Researcher: The target is a flavodoxin family protein from Pseudomonadota.

Target sequence: MANPLHPGPTKTLLIVYHSMTGGTRQMAEAAAHGAAAEPAIRVRLLPAPAAQATDLLDADGYLFGTPENLAAMAGLMKDFFDRTYYPALDQINGRPYATLICAGSDGHNAARQVERIATGWRLKAVADPLIVCTHAQTLETILAPKVIGKD

Starting minibinder: MTPIERAIEANQEKLFDLMSRFFRNVVLLMFTDDGKRKARRAYRSAIRRLYAAANQTADDIADLQAQ

Modeller: All structures and effects here come from computational prediction, and none has been confirmed by experiment.

Researcher: The first round is A58->V, in the binder's second helix, where alanine has no steady contact with the target. What happens?

Modeller: Predicted binding is essentially unchanged, so the starting design remains the current lead. Valine makes no lasting contact either.

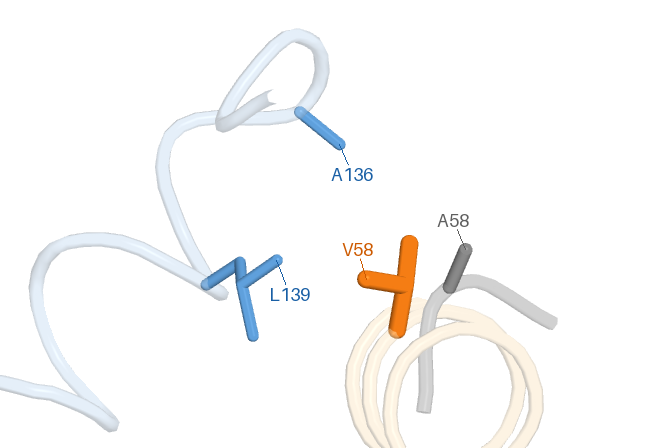
A58->V near target A136 and L139, with the old side chain gray, the new one orange and target residues blue. Dashes in these pictures mark polar contacts in a single prediction; the description keeps to bonds found in a majority of the models.

Researcher: What about M30->V, in the first helix? Methionine lies against target L13, P96, Y97, A98 and V126.

Modeller: That is predicted to destabilize the complex and is dropped. Valine retains only P96, probably because it is too short to span this largely hydrophobic strand surface.

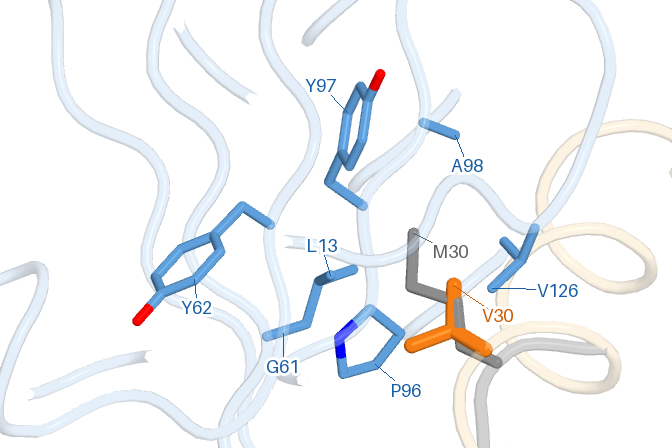
M30->V with target L13, P96, Y97, A98 and V126.

Researcher: And M19->Q + F22->Y? These first-helix residues touch target M27 and L130, respectively.

Modeller: The variant is predicted to bind more tightly and becomes the current lead. Both contacts survive, the pose shifts, and glutamine hydrogen-bonds to target Q26. That bond may help, but the two swaps' contributions cannot be separated.

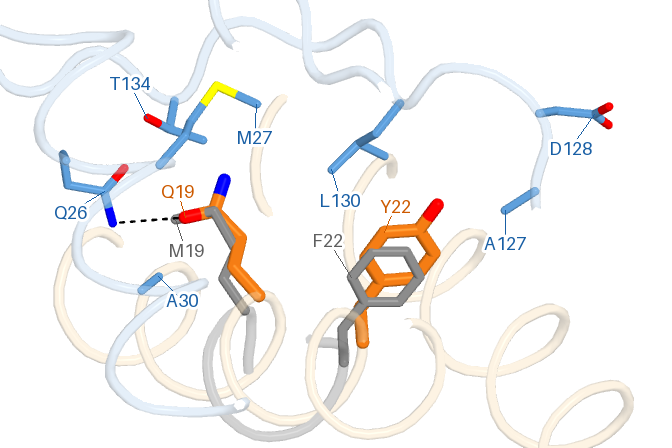
M19->Q + F22->Y with target Q26, M27 and L130.

Researcher: Next is R24->H + L29->I. Arginine rests on target G34, A37 and E38, forming a salt bridge with E38, while leucine touches V126.

Modeller: Predicted stability holds level, and neither is kept. Histidine covers the same residues and hydrogen-bonds to E38, perhaps substituting for the bridge. Isoleucine only grazes V126.

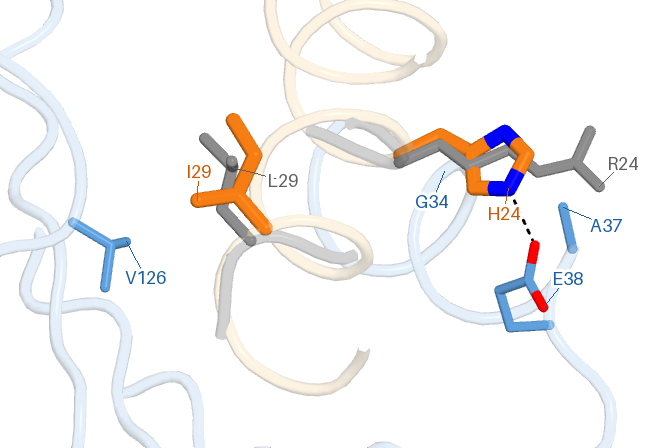
R24->H + L29->I with target G34, A37, E38 and V126.

Researcher: How does F23->R + F31->M fare? F23 meets target A31, L63, L100 and L130; F31 meets K11, I41, D60, G61 and P96.

Modeller: It is predicted to destabilize the complex severely and is discarded. No reliable binding pose emerges, so new contacts cannot be read. Putting a charge into a hydrophobic patch could be costly, as could losing the ring at 31.

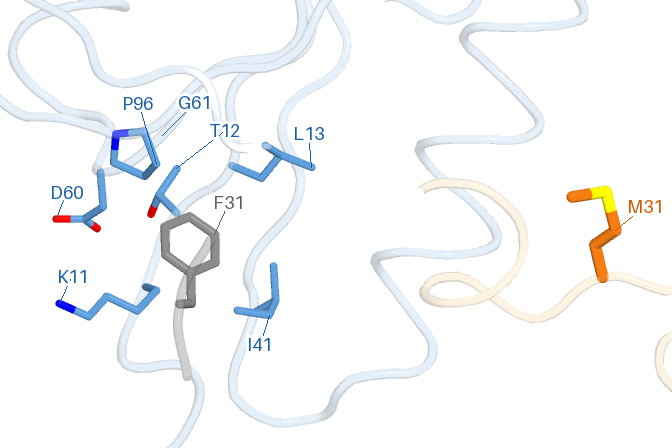
F31->M overlaid on the earlier pose, with target K11, I41, D60, G61 and P96.

Researcher: Back at the binder's A58, which has no stable partner, what does A58->D do?

Modeller: It makes no real difference to predicted binding, and alanine stays. Aspartate just brushes target A136. Since valine is also neutral, this position seems to contribute little in this pose.

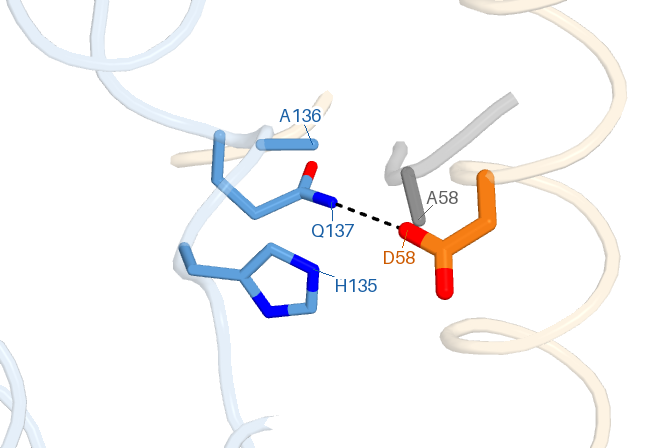
A58->D near target H135, A136 and Q137.

Researcher: Now Q12->H + F16->Y, in the first helix. Glutamine skims the target's T134 to Q137 loop, and phenylalanine lies across Q26, E29, A30 and H33.

Modeller: The complex is predicted to be about as stable, so the current lead stands. Histidine hydrogen-bonds to the Q137 backbone, while tyrosine keeps only A30 and H33. A gain and a loss may cancel, or both may be minor.

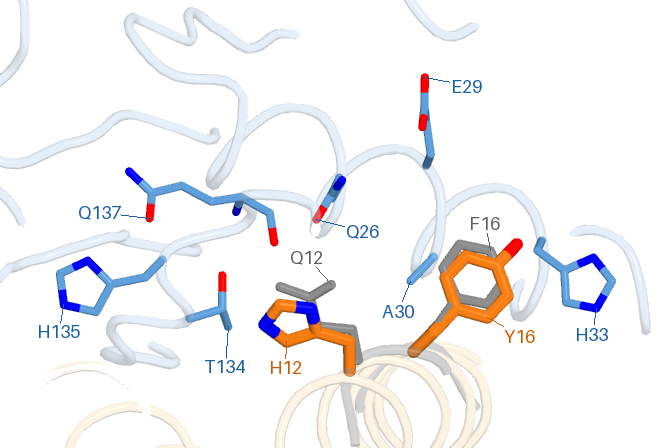
Q12->H + F16->Y with target Q26, E29, A30, H33 and Q137.

Researcher: What about F23->N + N55->Q? F23 sits among target A31, L63, L100 and L130, whereas N55, in the second helix, has no regular partner.

Modeller: This pair is predicted to stabilize the complex, and both carry forward. Asparagine touches only A31, and Q55 has no steady contact. Elsewhere, binder M30 reaches target L63, binder E9 meets L139, and binder S20 switches its hydrogen bond from the backbone of A30 to that of G34. Those changes also appear with the neutral R24->H + L29->I, so the contacts do not explain the gain. Still, the ring at 23 appears dispensable.

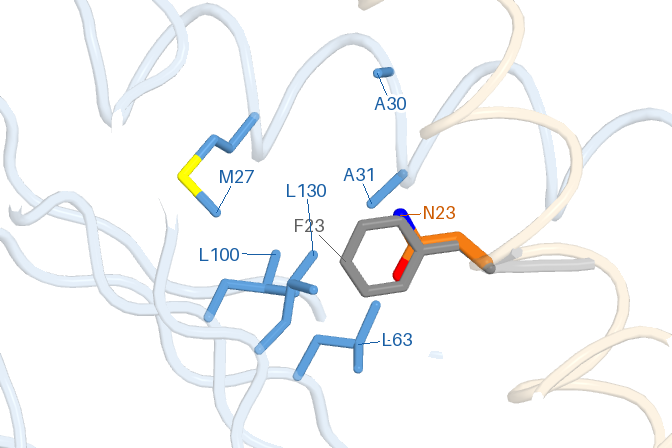
F23->N with target A31, L63, L100 and L130.

Researcher: Then I8->V + F31->L, both in the first helix? I8 touches target L139, and F31 covers K11, I41, D60, G61 and P96.

Modeller: The design is predicted to bind more weakly and is set aside. Valine keeps L139 and adds I142. Leucine gains L13 but loses G61 and P96, and binder M1 and E9 leave target L139. A flat ring may fill the site at 31 better, though the swap at 8 could share the blame.

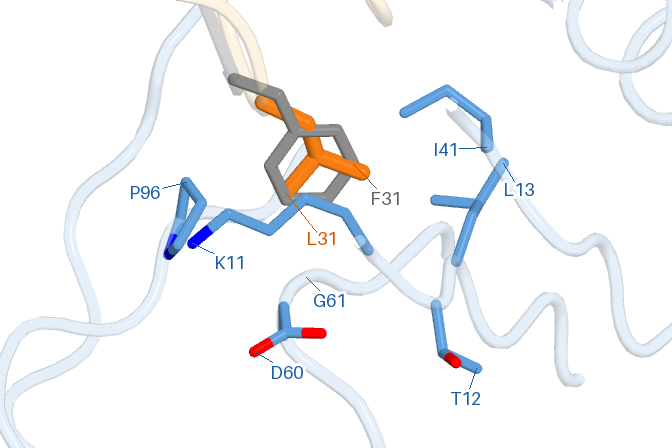
F31->L with target K11, L13, I41, D60, G61 and P96.

Researcher: And Q19->V + N23->H? Glutamine now rests on target M27 and A30, and asparagine on A31.

Modeller: Together they are predicted to destabilize the complex, so neither stays. Histidine adds L63, but valine loses M27, the pose moves, and binder M1, E5 and E9 lose target L139. Valine's shorter reach and poorer fit to helices may matter, as may histidine's bulk.

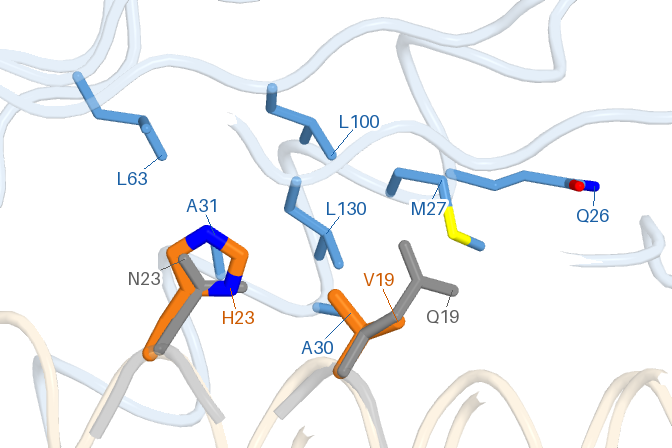
Q19->V + N23->H with target M27, A30, A31 and L63.

Researcher: What does A54->I do? This second-helix alanine hydrogen-bonds through its backbone to target H135.

Modeller: It is predicted to bind much more tightly, making it the current lead. Isoleucine settles against target L130 and the pose shifts. Binder Q55 now hydrogen-bonds to the backbone of target I131, and binder Q12 to that of T141, while M1, E5 and E9 give up target L139. The larger hydrophobic side chain probably seats the second helix better against the target's strand.

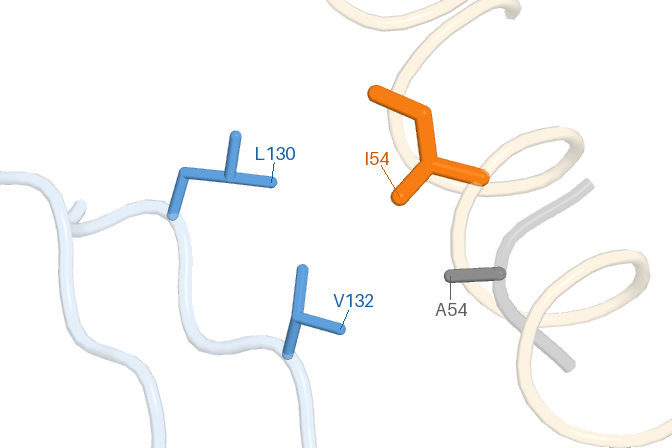
A54->I with target L130 and V132, the earlier binder overlaid on the variant's pose.

Researcher: Next, Y51->L + Q65->T, also in the second helix. Tyrosine contacts target L130, and glutamine lightly touches T141 and I142.

Modeller: Predicted binding is comparable, and the pair is not adopted. Leucine only skims L130 and threonine has no consistent contact, suggesting that neither original contact is essential.

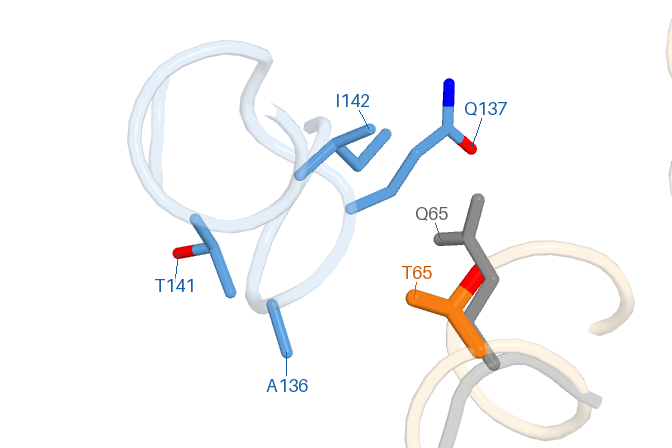
Q65->T near target T141 and I142.

Researcher: How about M1->V + I61->M? M1, at the binder's tip, has no steady partner; I61, in the second helix, leans on target I142.

Modeller: The variant is predicted to bind far more weakly and is dropped. Valine finds no partner, and methionine merely brushes T141. Binder I54 loses target L130, and binder Q55 its bond to I131, although binder Y51 bonds there instead. The swap at 61 may unseat the second helix, but it is not tested alone.

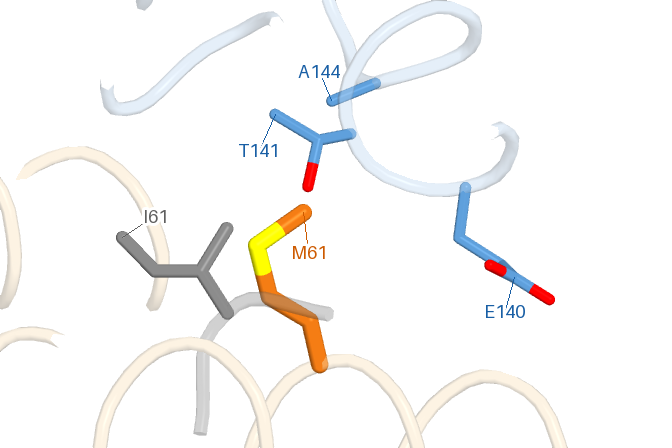
I61->M with target E140, T141 and A144, the earlier binder overlaid on the variant's pose.

Researcher: And E5->F + R24->T? E5, early in the first helix, makes no lasting contact. R24 touches target G34 and A37 and forms its salt bridge with E38.

Modeller: Predicted stability is much the same, so the current lead remains. Phenylalanine finds no partner, while threonine touches G34 and hydrogen-bonds to its backbone. The salt bridge again looks replaceable. Binder Q12 and I61 also lose target T141 and I142, so neither contact seems decisive alone.

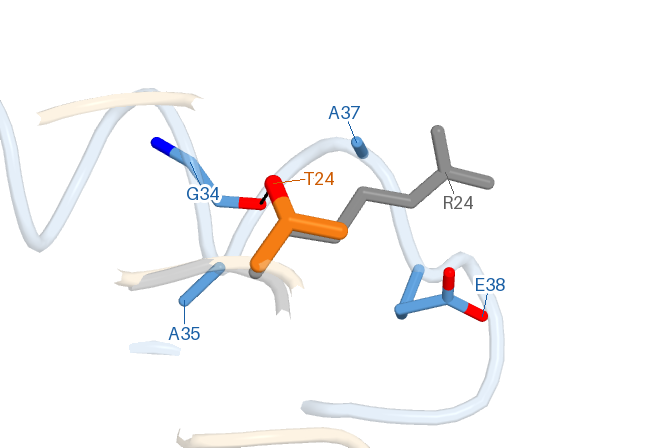
R24->T with target G34, A37 and E38.

Researcher: What about Q12->R + Y22->F? Glutamine hydrogen-bonds to the target's T141 backbone, and tyrosine lies on L130.

Modeller: There is no appreciable change in predicted binding, and neither is retained. Arginine makes no steady contact, while phenylalanine keeps L130. The ring at 22 seems to suffice without its hydroxyl.

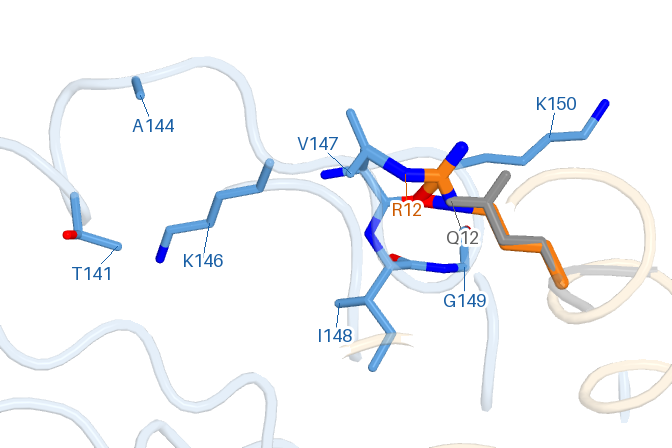
Q12->R near target T141, A144 and K146.

Researcher: And I54->L, where the binder's isoleucine presses on target L130?

Modeller: This is predicted to destabilize the complex sharply, so isoleucine stays. Leucine contacts V132 instead, binder Q55 loses its bond to target I131, and binder V27 loses target L13. The two side chains are equal in size, so shape probably matters: isoleucine branches nearer the backbone and may hold the helix in a position that neither leucine nor alanine supports.

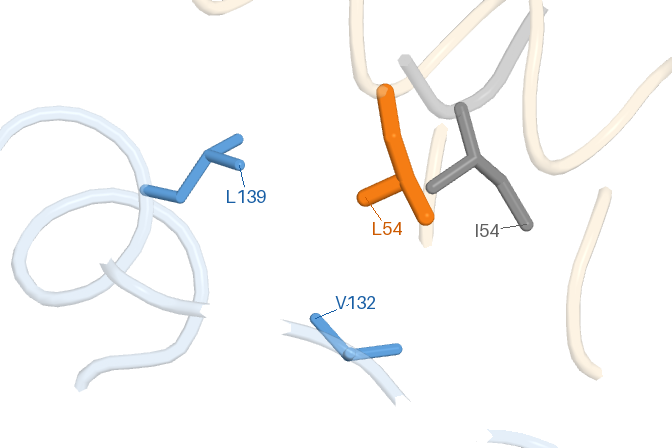
I54->L with target V132 and L139, the earlier binder overlaid on the variant's pose.

Researcher: Which design is best overall?

Modeller: The one carrying M19->Q + F22->Y + F23->N + A54->I + N55->Q. It is predicted to bind much more tightly than the starting design, with a confidently modelled interface.

Final sequence: MTPIERAIEANQEKLFDLQSRYNRNVVLLMFTDDGKRKARRAYRSAIRRLYAAIQQTADDIADLQAQ

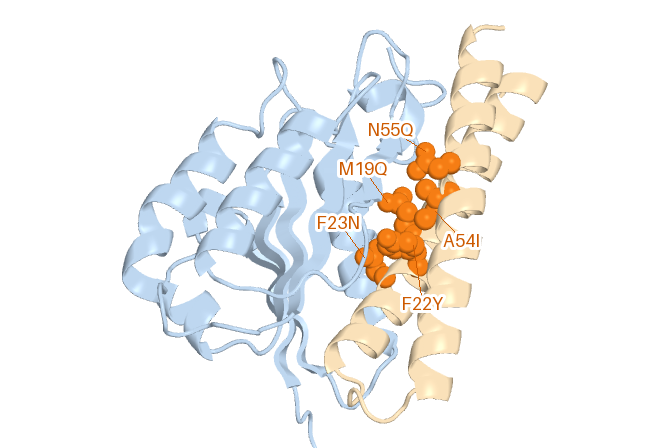
The whole final complex, with the target pale blue, the binder pale orange and side chains that differ from the start as orange spheres.

Researcher: What does this target want from a binder?

Modeller: The predictions favor well-fitting hydrophobic side chains against its strands. The clearest cases, each isolated by single swaps, are isoleucine at binder 54, on target L130, and a long methionine at binder 30, reaching target L13, L63, P96, Y97 and V126. Paired swaps suggest keeping phenylalanine at binder 31, beside target K11 and I41, and isoleucine at binder 61, near I142.

Along the target helix bearing A30 and A31, the predictions favor an aromatic ring at binder 16 and accommodate neutral amides at 19 and 23. A ring at binder 22 covers target L130, and glutamine at binder 55 bonds to the I131 backbone, a bond absent from both much weaker variants of the I54 design. Binder positions 12, 24 and 58 look tolerant.

The predictions argue against valine at binder 30 and against leucine or alanine at 54. With less certainty about individual blame, they also disfavor arginine or histidine at 23, valine at 19, leucine or methionine at 31, and methionine at 61.